The target is the PID domain of human low density lipoprotein receptor adapter protein 1.

Target sequence: LLEGMLFSLKYLGMTLVEQPKGEELSAAAIKRIVATAKASGKKLQKVTLKVSPRGIILTDNLTNQLIENVSIYRISYCTADKMHDKVFAYIAQSQHNQSLECHAFLCTKRKMAQAVTLTVAQAFKVAFEFWQVSKEEKEKRDKASQEGGDVLGAR

Starting nanobody, numbered sequentially along the chain: QLQLVESGGGLVQAGGSLRLSCTASGSTLAMGWFRQGPGKEREFVAYIKVAPGNTYYADSVKGRFTISRDNAKNTLYLQMNSLKSEDTAVYYCAAIDDEDPDQDKVWGKGTRVTVSS

Co-folded model of the target and the binder:
């Protein structure tokens, strides 16, 4: 997870939400996004989603050009939808305003939607563990790494 | 460089309340509080994701402390209720600078809280 995990999925769209998290809120948002995508009839954009403790990096799958870099600190919630069980979504605050956006993605299988969701949840946990590291602990770890003192513990 | 200024520390009786403030000089992704008691290492107290507002607490302060922000004033608060003598410490504000790609914590100078028996 520290170096990031990659997922190939399709972007369904975005809608605004009024609160940063909630199962009912996200389910309603996903329903709206799916309905809009179906009505448009357009091909869904293929994207690569890199999940790490720093957040989510979204790139165009064909060109590898950056679409968006979403800091873990802007992401408030993620879910694999119960009704549309191949859909993964996250809620994050927009970089350019104060609005909350729900972004939804179509995965190839239900298990992939679940895997993306668990990976993002693990990224939240690792980011929180980073916040528990004091200034003094960080300095000790940096010195150990600089001196080649990687832990070689018995495994 | 992002700068953080704490205020609101002081002397308070056990069972009392106190509110700490921390004003940031620029945009932040996350802000939080640490504390360092006498003879102890600095320890995590609480943090908040600035934009979405998710909050996180150390077990020792859950239910007694509340972290919050005033976005207009770019100011972080820590409401401390039901204070105990073990809460005596220098309280440090910490933040993640929105513009720092390394996302290292930036630290304030601290504000002293003393809880008397």
């Amino acid at each position: 997870l520290l170096e990031g995990m990659l997922f190939s999925l399709k972007y369904l769209g975005m809608t605004l939400v009024e609160q940063p998290k909630g199962e009912e809120l996200s389910a309603a948002a996903i329903k709206r996004i799916v309905a809009t995508a179906k009505a448009s009839g357009k091909k869904l954009q293929k994207v690569t989603l890199k999940v790490s403790p720093r957040g989510i990096i979204l790139t165009d799958n064909l060109t590898n050009q950056l679409i968006e870099n979403v800091s873990i600190y802007r992401i408030s919630y993620c879910t694999a939808d119960k009704m549309h069980d191949k859909v993964f979504a996250y809620i994050a605050q927009s970089q350019h305003n104060q609005s909350l956006e729900c972004h939804a993605f179509l995965c190839t299988k239900r298990k992939m939607a679940q895997a993306v969701t668990l990976t993002v949840a693990q990224a939240f946990k690792v980011a929180f563990e980073f916040w528990q590291v004091s200034k003094e602990e960080k300095e000790k770890r940096d010195k150990a790494s600089q001196e080649g003192g990687d832990v070689l513990g018995a495994r | 460089q992002l700068q953080l200024v704490e205020s609101g520390g002081g002397l308070v009786q056990a069972g009392g309340s106190l509110r700490l403030s921390c004003t940031a000089s620029g945009s932040t992704l996350a802000m939080g509080w640490f504390r360092q008691g006498p003879g102890k290492e600095r320890e995590f107290v609480a943090y908040i994701k600035v934009a979405p507002g998710n909050t996180y607490y150390a077990d020792s302060v859950k239910g007694r402390f509340t972290i919050s922000r005033d976005n207009a004033k770019n100011t972080l608060y820590l409401q401390m209720n039901s204070l105990k003598s073990e809460d005596t410490a220098v309280y440090y504000c910490a933040a993640i600078d929105d513009e720092d790609p390394d996302q290292d914590k930036v630290w304030g100078k601290g504000t002293r809280v003393t809880v008397s028996s």

All structures and outcomes here come from computed predictions of the complex, not from measurements.

## Variant 1

Q: What does p.Lys105Ser do to the starting nanobody?

A: It ranks better and is carried forward. Lysine hydrogen-bonds to the backbone of target Phe130 and Val133, whereas serine bonds to that of Trp131 and, through its own backbone, to Ser134. A short polar residue may sit more comfortably against this helix.

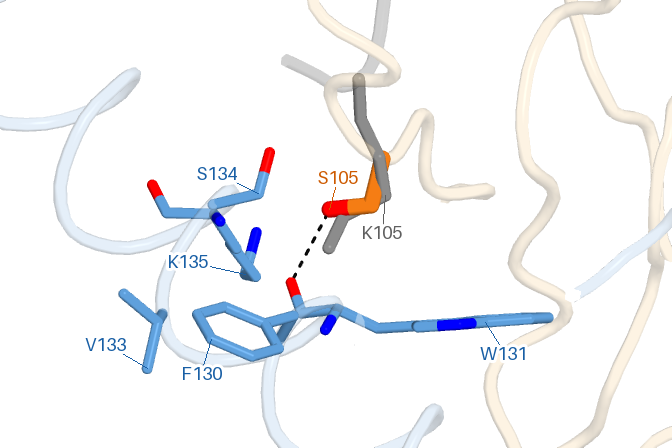
Close-up of p.Lys105Ser (old side chain gray, new orange) beside target Phe130, Trp131 and Ser134 (blue). Dashes in these pictures mark polar contacts in a single prediction; the description keeps to bonds found in a majority of the models.

## Variant 2

Q: How does p.Ala51Val/p.Ser105Trp compare with the best design so far?

A: It ranks far worse. No reliable binding arrangement emerges, so contacts cannot say why. Tryptophan may crowd target Trp131, or valine may fit poorly beside target Gln93.

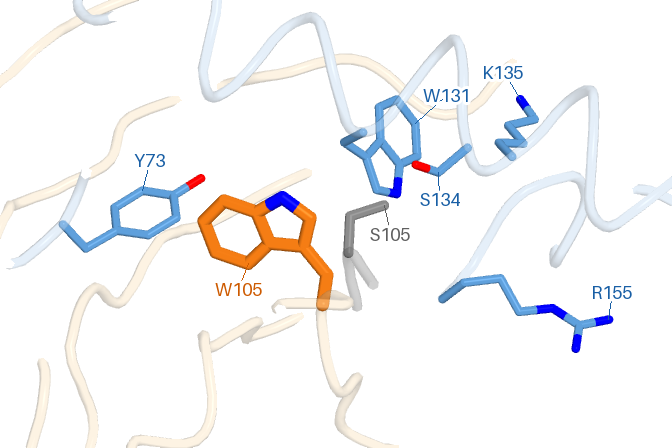
Mutation p.Ser105Trp near target Trp131, Ser134 and Lys135.

## Variant 3

Q: What is expected of p.Lys49Arg/p.Gln103Gly?

A: The pair is expected to hurt. Arginine keeps lysine's hydrogen bonds to the backbone of target Ile72 and Ile75 and also bonds to that of Tyr73. Glycine, however, gives up a bond to target Ser71, and the binder shifts. Either mutation could be responsible.

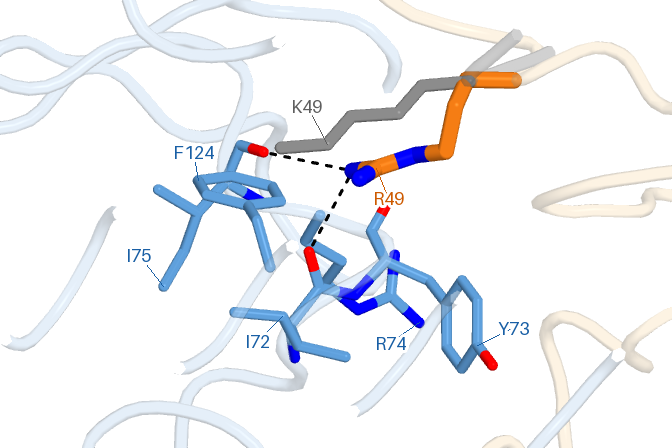
Mutation p.Lys49Arg beside target Ile72, Tyr73 and Ile75.

## Variant 4

Q: How does predicted affinity respond to p.Ala30Ile/p.Ala94Leu?

A: It falls. Both positions still touch target Trp131, and isoleucine also reaches target Phe124, but binder Trp107 no longer rests against Trp131. The added bulk may disturb neighboring packing.

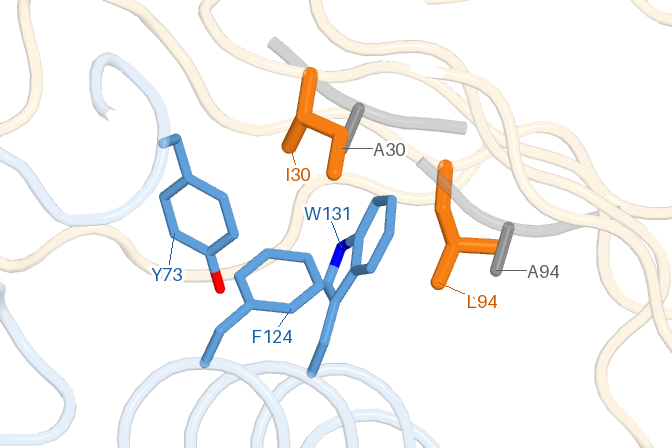
Mutations p.Ala30Ile/p.Ala94Leu with target Tyr73, Phe124 and Trp131.

## Variant 5

Q: Where does p.Ala30Val/p.Asp104Ser rank?

A: Far worse. The binder cannot be placed reliably, leaving the cause uncertain. Its Ala30 normally lies against target Tyr73 and Trp131, while its Asp104 only grazes the target. With variant 4, this hints that position 30 has little spare room.

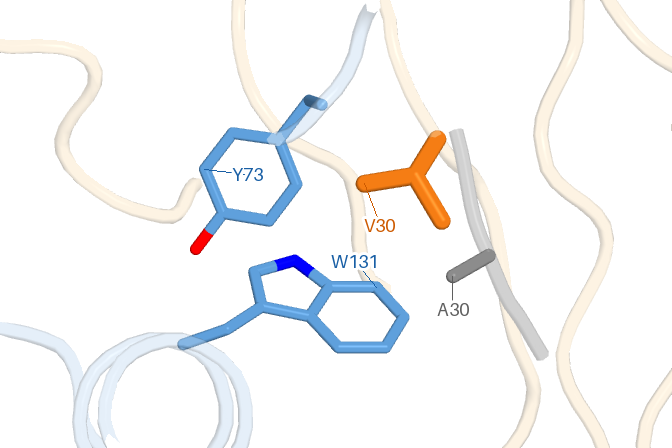
Mutation p.Ala30Val beside target Tyr73 and Trp131.

## Variant 6

Q: What follows from p.Gln103Met/p.Ser105Lys?

A: It is predicted to destabilize the complex. Methionine trades the hydrogen bond to target Ser71 for contact with Tyr73. Lysine again reaches the backbone of target Phe130 and Val133, but this undoes variant 1 and probably explains some of the loss.

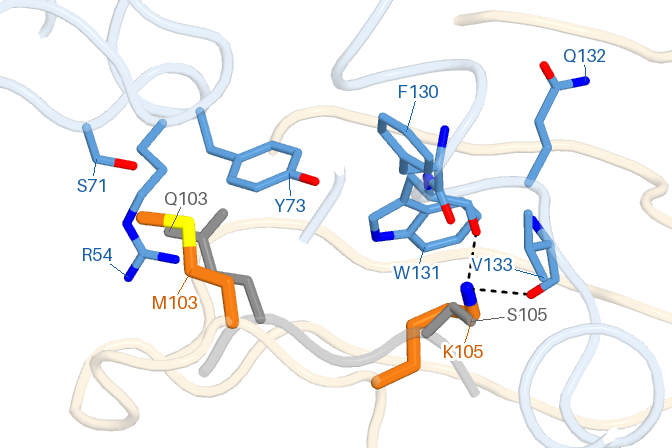
Mutations p.Gln103Met/p.Ser105Lys with target Ser71, Tyr73 and Trp131.

## Variant 7

Q: Is p.Asn54Ile/p.Ser105Asp expected to help or hurt?

A: It is expected to hurt. Aspartate forms a salt bridge with target Lys135, but isoleucine's nonpolar side chain cannot keep asparagine's bond to the backbone of target Ser76. The binder also shifts, and these changes apparently outweigh the new charge pair.

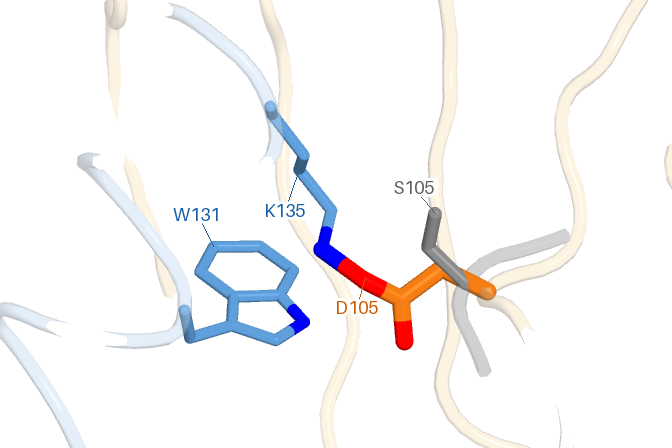
Mutation p.Ser105Asp near target Trp131 and Lys135, with the old binder overlaid on the new pose.

## Variant 8

Q: How does p.Lys49Ser/p.Ile96Phe fare?

A: Predicted affinity falls sharply. The short serine loses lysine's bonds to the backbone of target Ile72 and Ile75. Phenylalanine stays against target Tyr73 and Trp131 and adds Lys135, while the binder moves. Lost anchoring and extra bulk may both contribute.

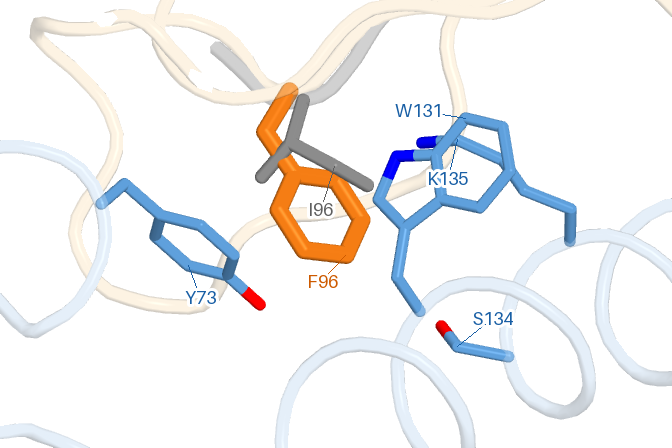
Mutation p.Ile96Phe near target Tyr73, Trp131 and Lys135, with the old binder overlaid on the new pose.

## Variant 9

Q: What does p.Lys49Met/p.Asp98Met change?

A: The ranking holds about level, and the pair is not kept. Position 49 loses its bonds to the target backbone, and position 98 its salt bridge with target Arg74. Binder Met49 lies against target Tyr73 and now Phe124, so hydrophobic packing may compensate.

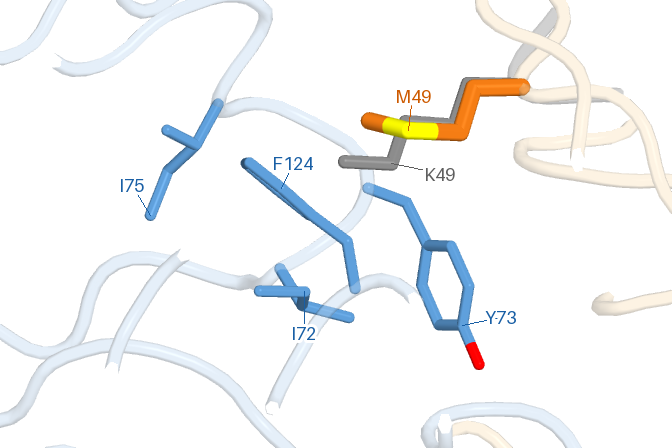
Mutation p.Lys49Met among target Ile72, Tyr73, Ile75 and Phe124.

## Variant 10

Q: What is the effect of p.Asn54Tyr/p.Ser105Leu?

A: Predicted affinity is essentially unchanged, so the best design so far stands. Tyrosine preserves the bond to target Ser76 and reaches Lys21. As the binder shifts, leucine exchanges serine's hydrogen bonds for nonpolar contact with target Phe130 as well as Trp131, perhaps an even trade.

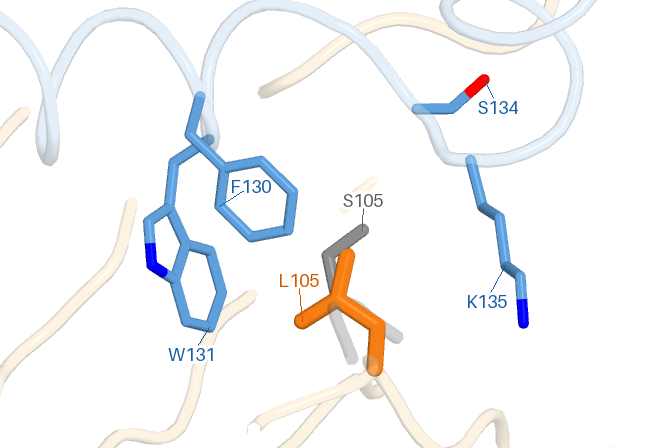
Mutation p.Ser105Leu beside target Phe130 and Trp131.

## Variant 11

Q: Where does p.Tyr47Leu/p.Gln103Asn rank?

A: Far better, and both mutations are carried forward. Leucine gives up tyrosine's bond to the backbone of target Phe124 and nestles among Phe124, Phe128 and Trp131, an aromatic patch that plausibly prefers a compact hydrophobic partner. Asparagine loses the bond to target Ser71, but neighboring binder Asp102 gains a salt bridge with target Arg54. This variant alone cannot divide the credit.

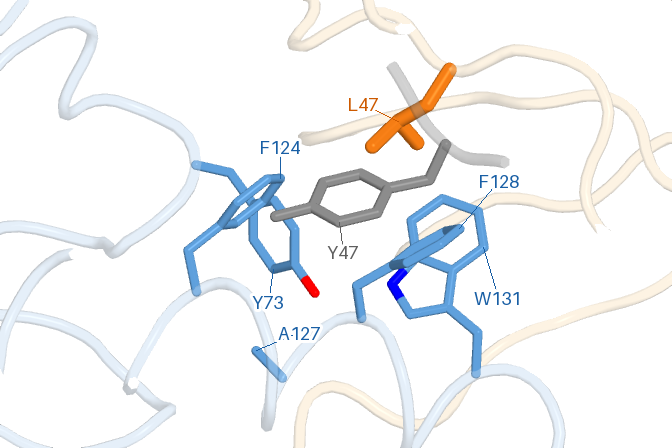
Mutation p.Tyr47Leu among target Phe124, Phe128 and Trp131.

## Variant 12

Q: What happens with p.Ala51Phe/p.Pro101Glu?

A: It is predicted to destabilize the complex greatly. Phenylalanine spreads onto target Pro20, Ser76 and Leu100, but binder Lys49 and Asn54 lose their bonds to target Ile72 and Ser76, respectively, suggesting that the ring displaces its neighbors. Position 101 also loses its backbone bond to target Arg54.

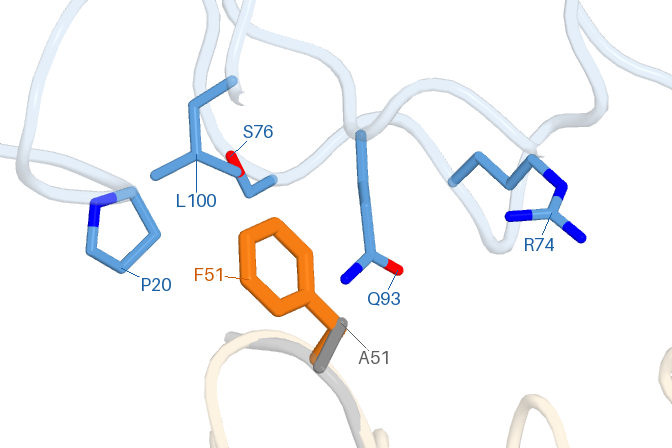
Mutation p.Ala51Phe near target Pro20, Ser76, Gln93 and Leu100, with the old binder overlaid on the new pose.

## Variant 13

Q: What happens with p.Pro52Val/p.Pro101Glu?

A: Predicted affinity rises, and both mutations are kept. Valine retains contact with target Ser76 but leaves Arg74, and binder Ala51 gains a backbone bond to target Gln93, perhaps because removing proline frees the loop. Binder Glu101 keeps the backbone bond to target Arg54 here, making Phe51 the likelier culprit in variant 12.

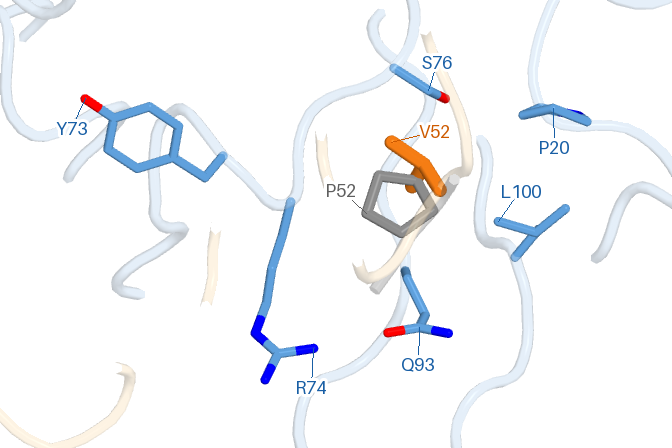
Mutation p.Pro52Val near target Arg74, Ser76 and Gln93.

## Variant 14

Q: How does p.Leu47Tyr/p.Asp104Glu compare?

A: It ranks worse. Tyrosine regains its bond to the backbone of target Phe124 but loses leucine's packing against Phe124 and Phe128. Glutamate moves position 104's salt bridge from target Lys138 to Arg141. The lost hydrophobic fit is a plausible cause.

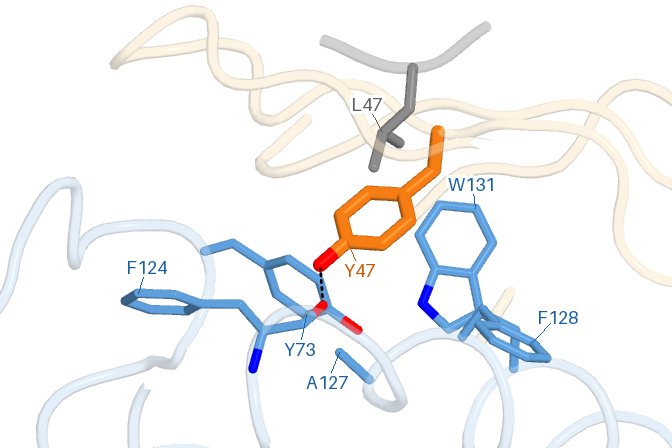
Mutation p.Leu47Tyr among target Tyr73, Phe124, Phe128 and Trp131.

## Variant 15

Q: What is expected of p.Asp98Glu/p.Asp104Glu?

A: It is expected to be roughly neutral and is not kept. The longer acids preserve the salt bridges with target Arg74 and Lys138, so length seems to matter little. Since binder Glu104 is tolerated here, Tyr47 probably explains variant 14.

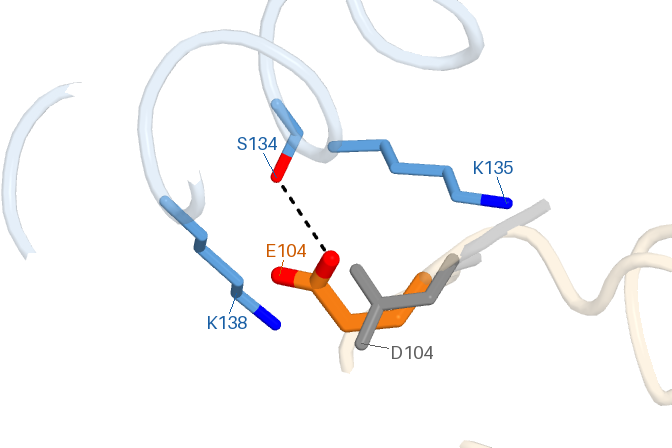
Mutation p.Asp104Glu near target Ser134 and Lys138.

## Variant 16

Q: How does predicted affinity respond to p.Lys49Pro/p.Val52Pro?

A: It falls. Binder Pro49 still touches target Tyr73 but loses Phe124 and the bonds to the Ile72 and Ile75 backbone. Binder Pro52 meets target Gln93 and Leu100 instead of Ser76, and binder Ala51 loses its bond to Gln93. Both prolines may contribute.

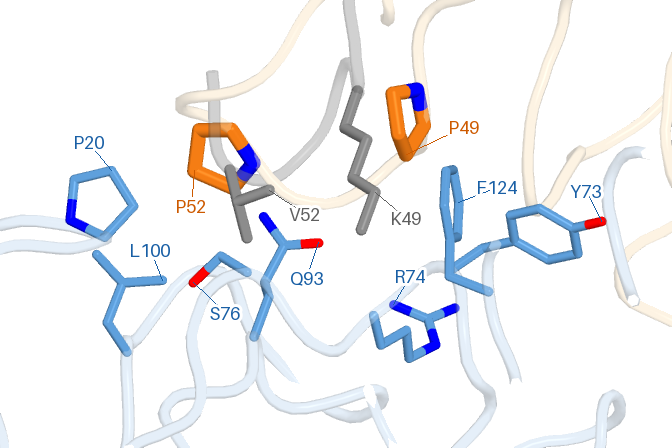
Mutations p.Lys49Pro/p.Val52Pro with target Tyr73, Ser76, Gln93 and Leu100.

## The resulting design

Variant 13 is the overall best. It carries p.Tyr47Leu/p.Pro52Val/p.Pro101Glu/p.Gln103Asn/p.Lys105Ser and ranks far better than the start, with a confidently predicted interface.

Final sequence: QLQLVESGGGLVQAGGSLRLSCTASGSTLAMGWFRQGPGKEREFVALIKVAVGNTYYADSVKGRFTISRDNAKNTLYLQMNSLKSEDTAVYYCAAIDDEDEDNDSVWGKGTRVTVSS

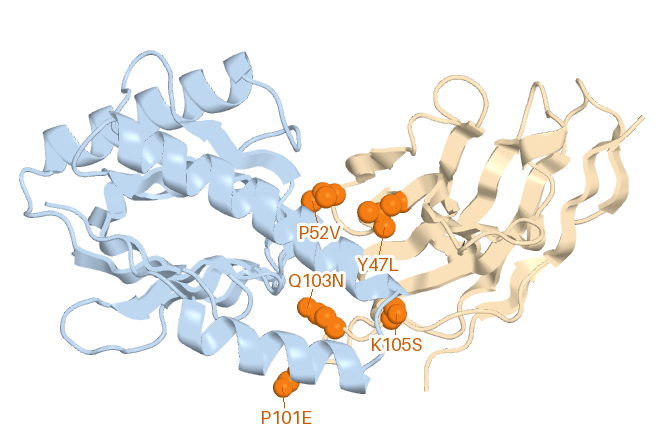
The final complex, with the target pale blue, the binder pale orange and the mutated side chains as orange spheres.

The predictions favor a close hydrophobic fit over target Tyr73, Phe124, Phe128 and Trp131. The binder supplies it with Leu47, Ile96, the aromatic Phe34, Phe44 and Trp107, and small alanines at 30 and 94. At binder position 105, serine ranks better than lysine, the only comparison made in isolation.

Around this core, the favored binder uses Lys49 and Asn54 to hydrogen-bond to the target backbone at Ile72, Ile75 and Ser76, although Met49 and Tyr54 are tolerated in their paired variants. Its Ala51 and Val52 meet target Gln93 and Ser76, while acids at 98, 102 and 104 pair with target Arg74, Arg54 and Lys138.

On the less certain evidence of paired mutations, the predictions disfavor extra bulk at binder positions 30, 51, 94 and 96, tyrosine at 47, serine or proline at 49, and tryptophan at 105. New contacts seem to offer little when they displace the existing fit.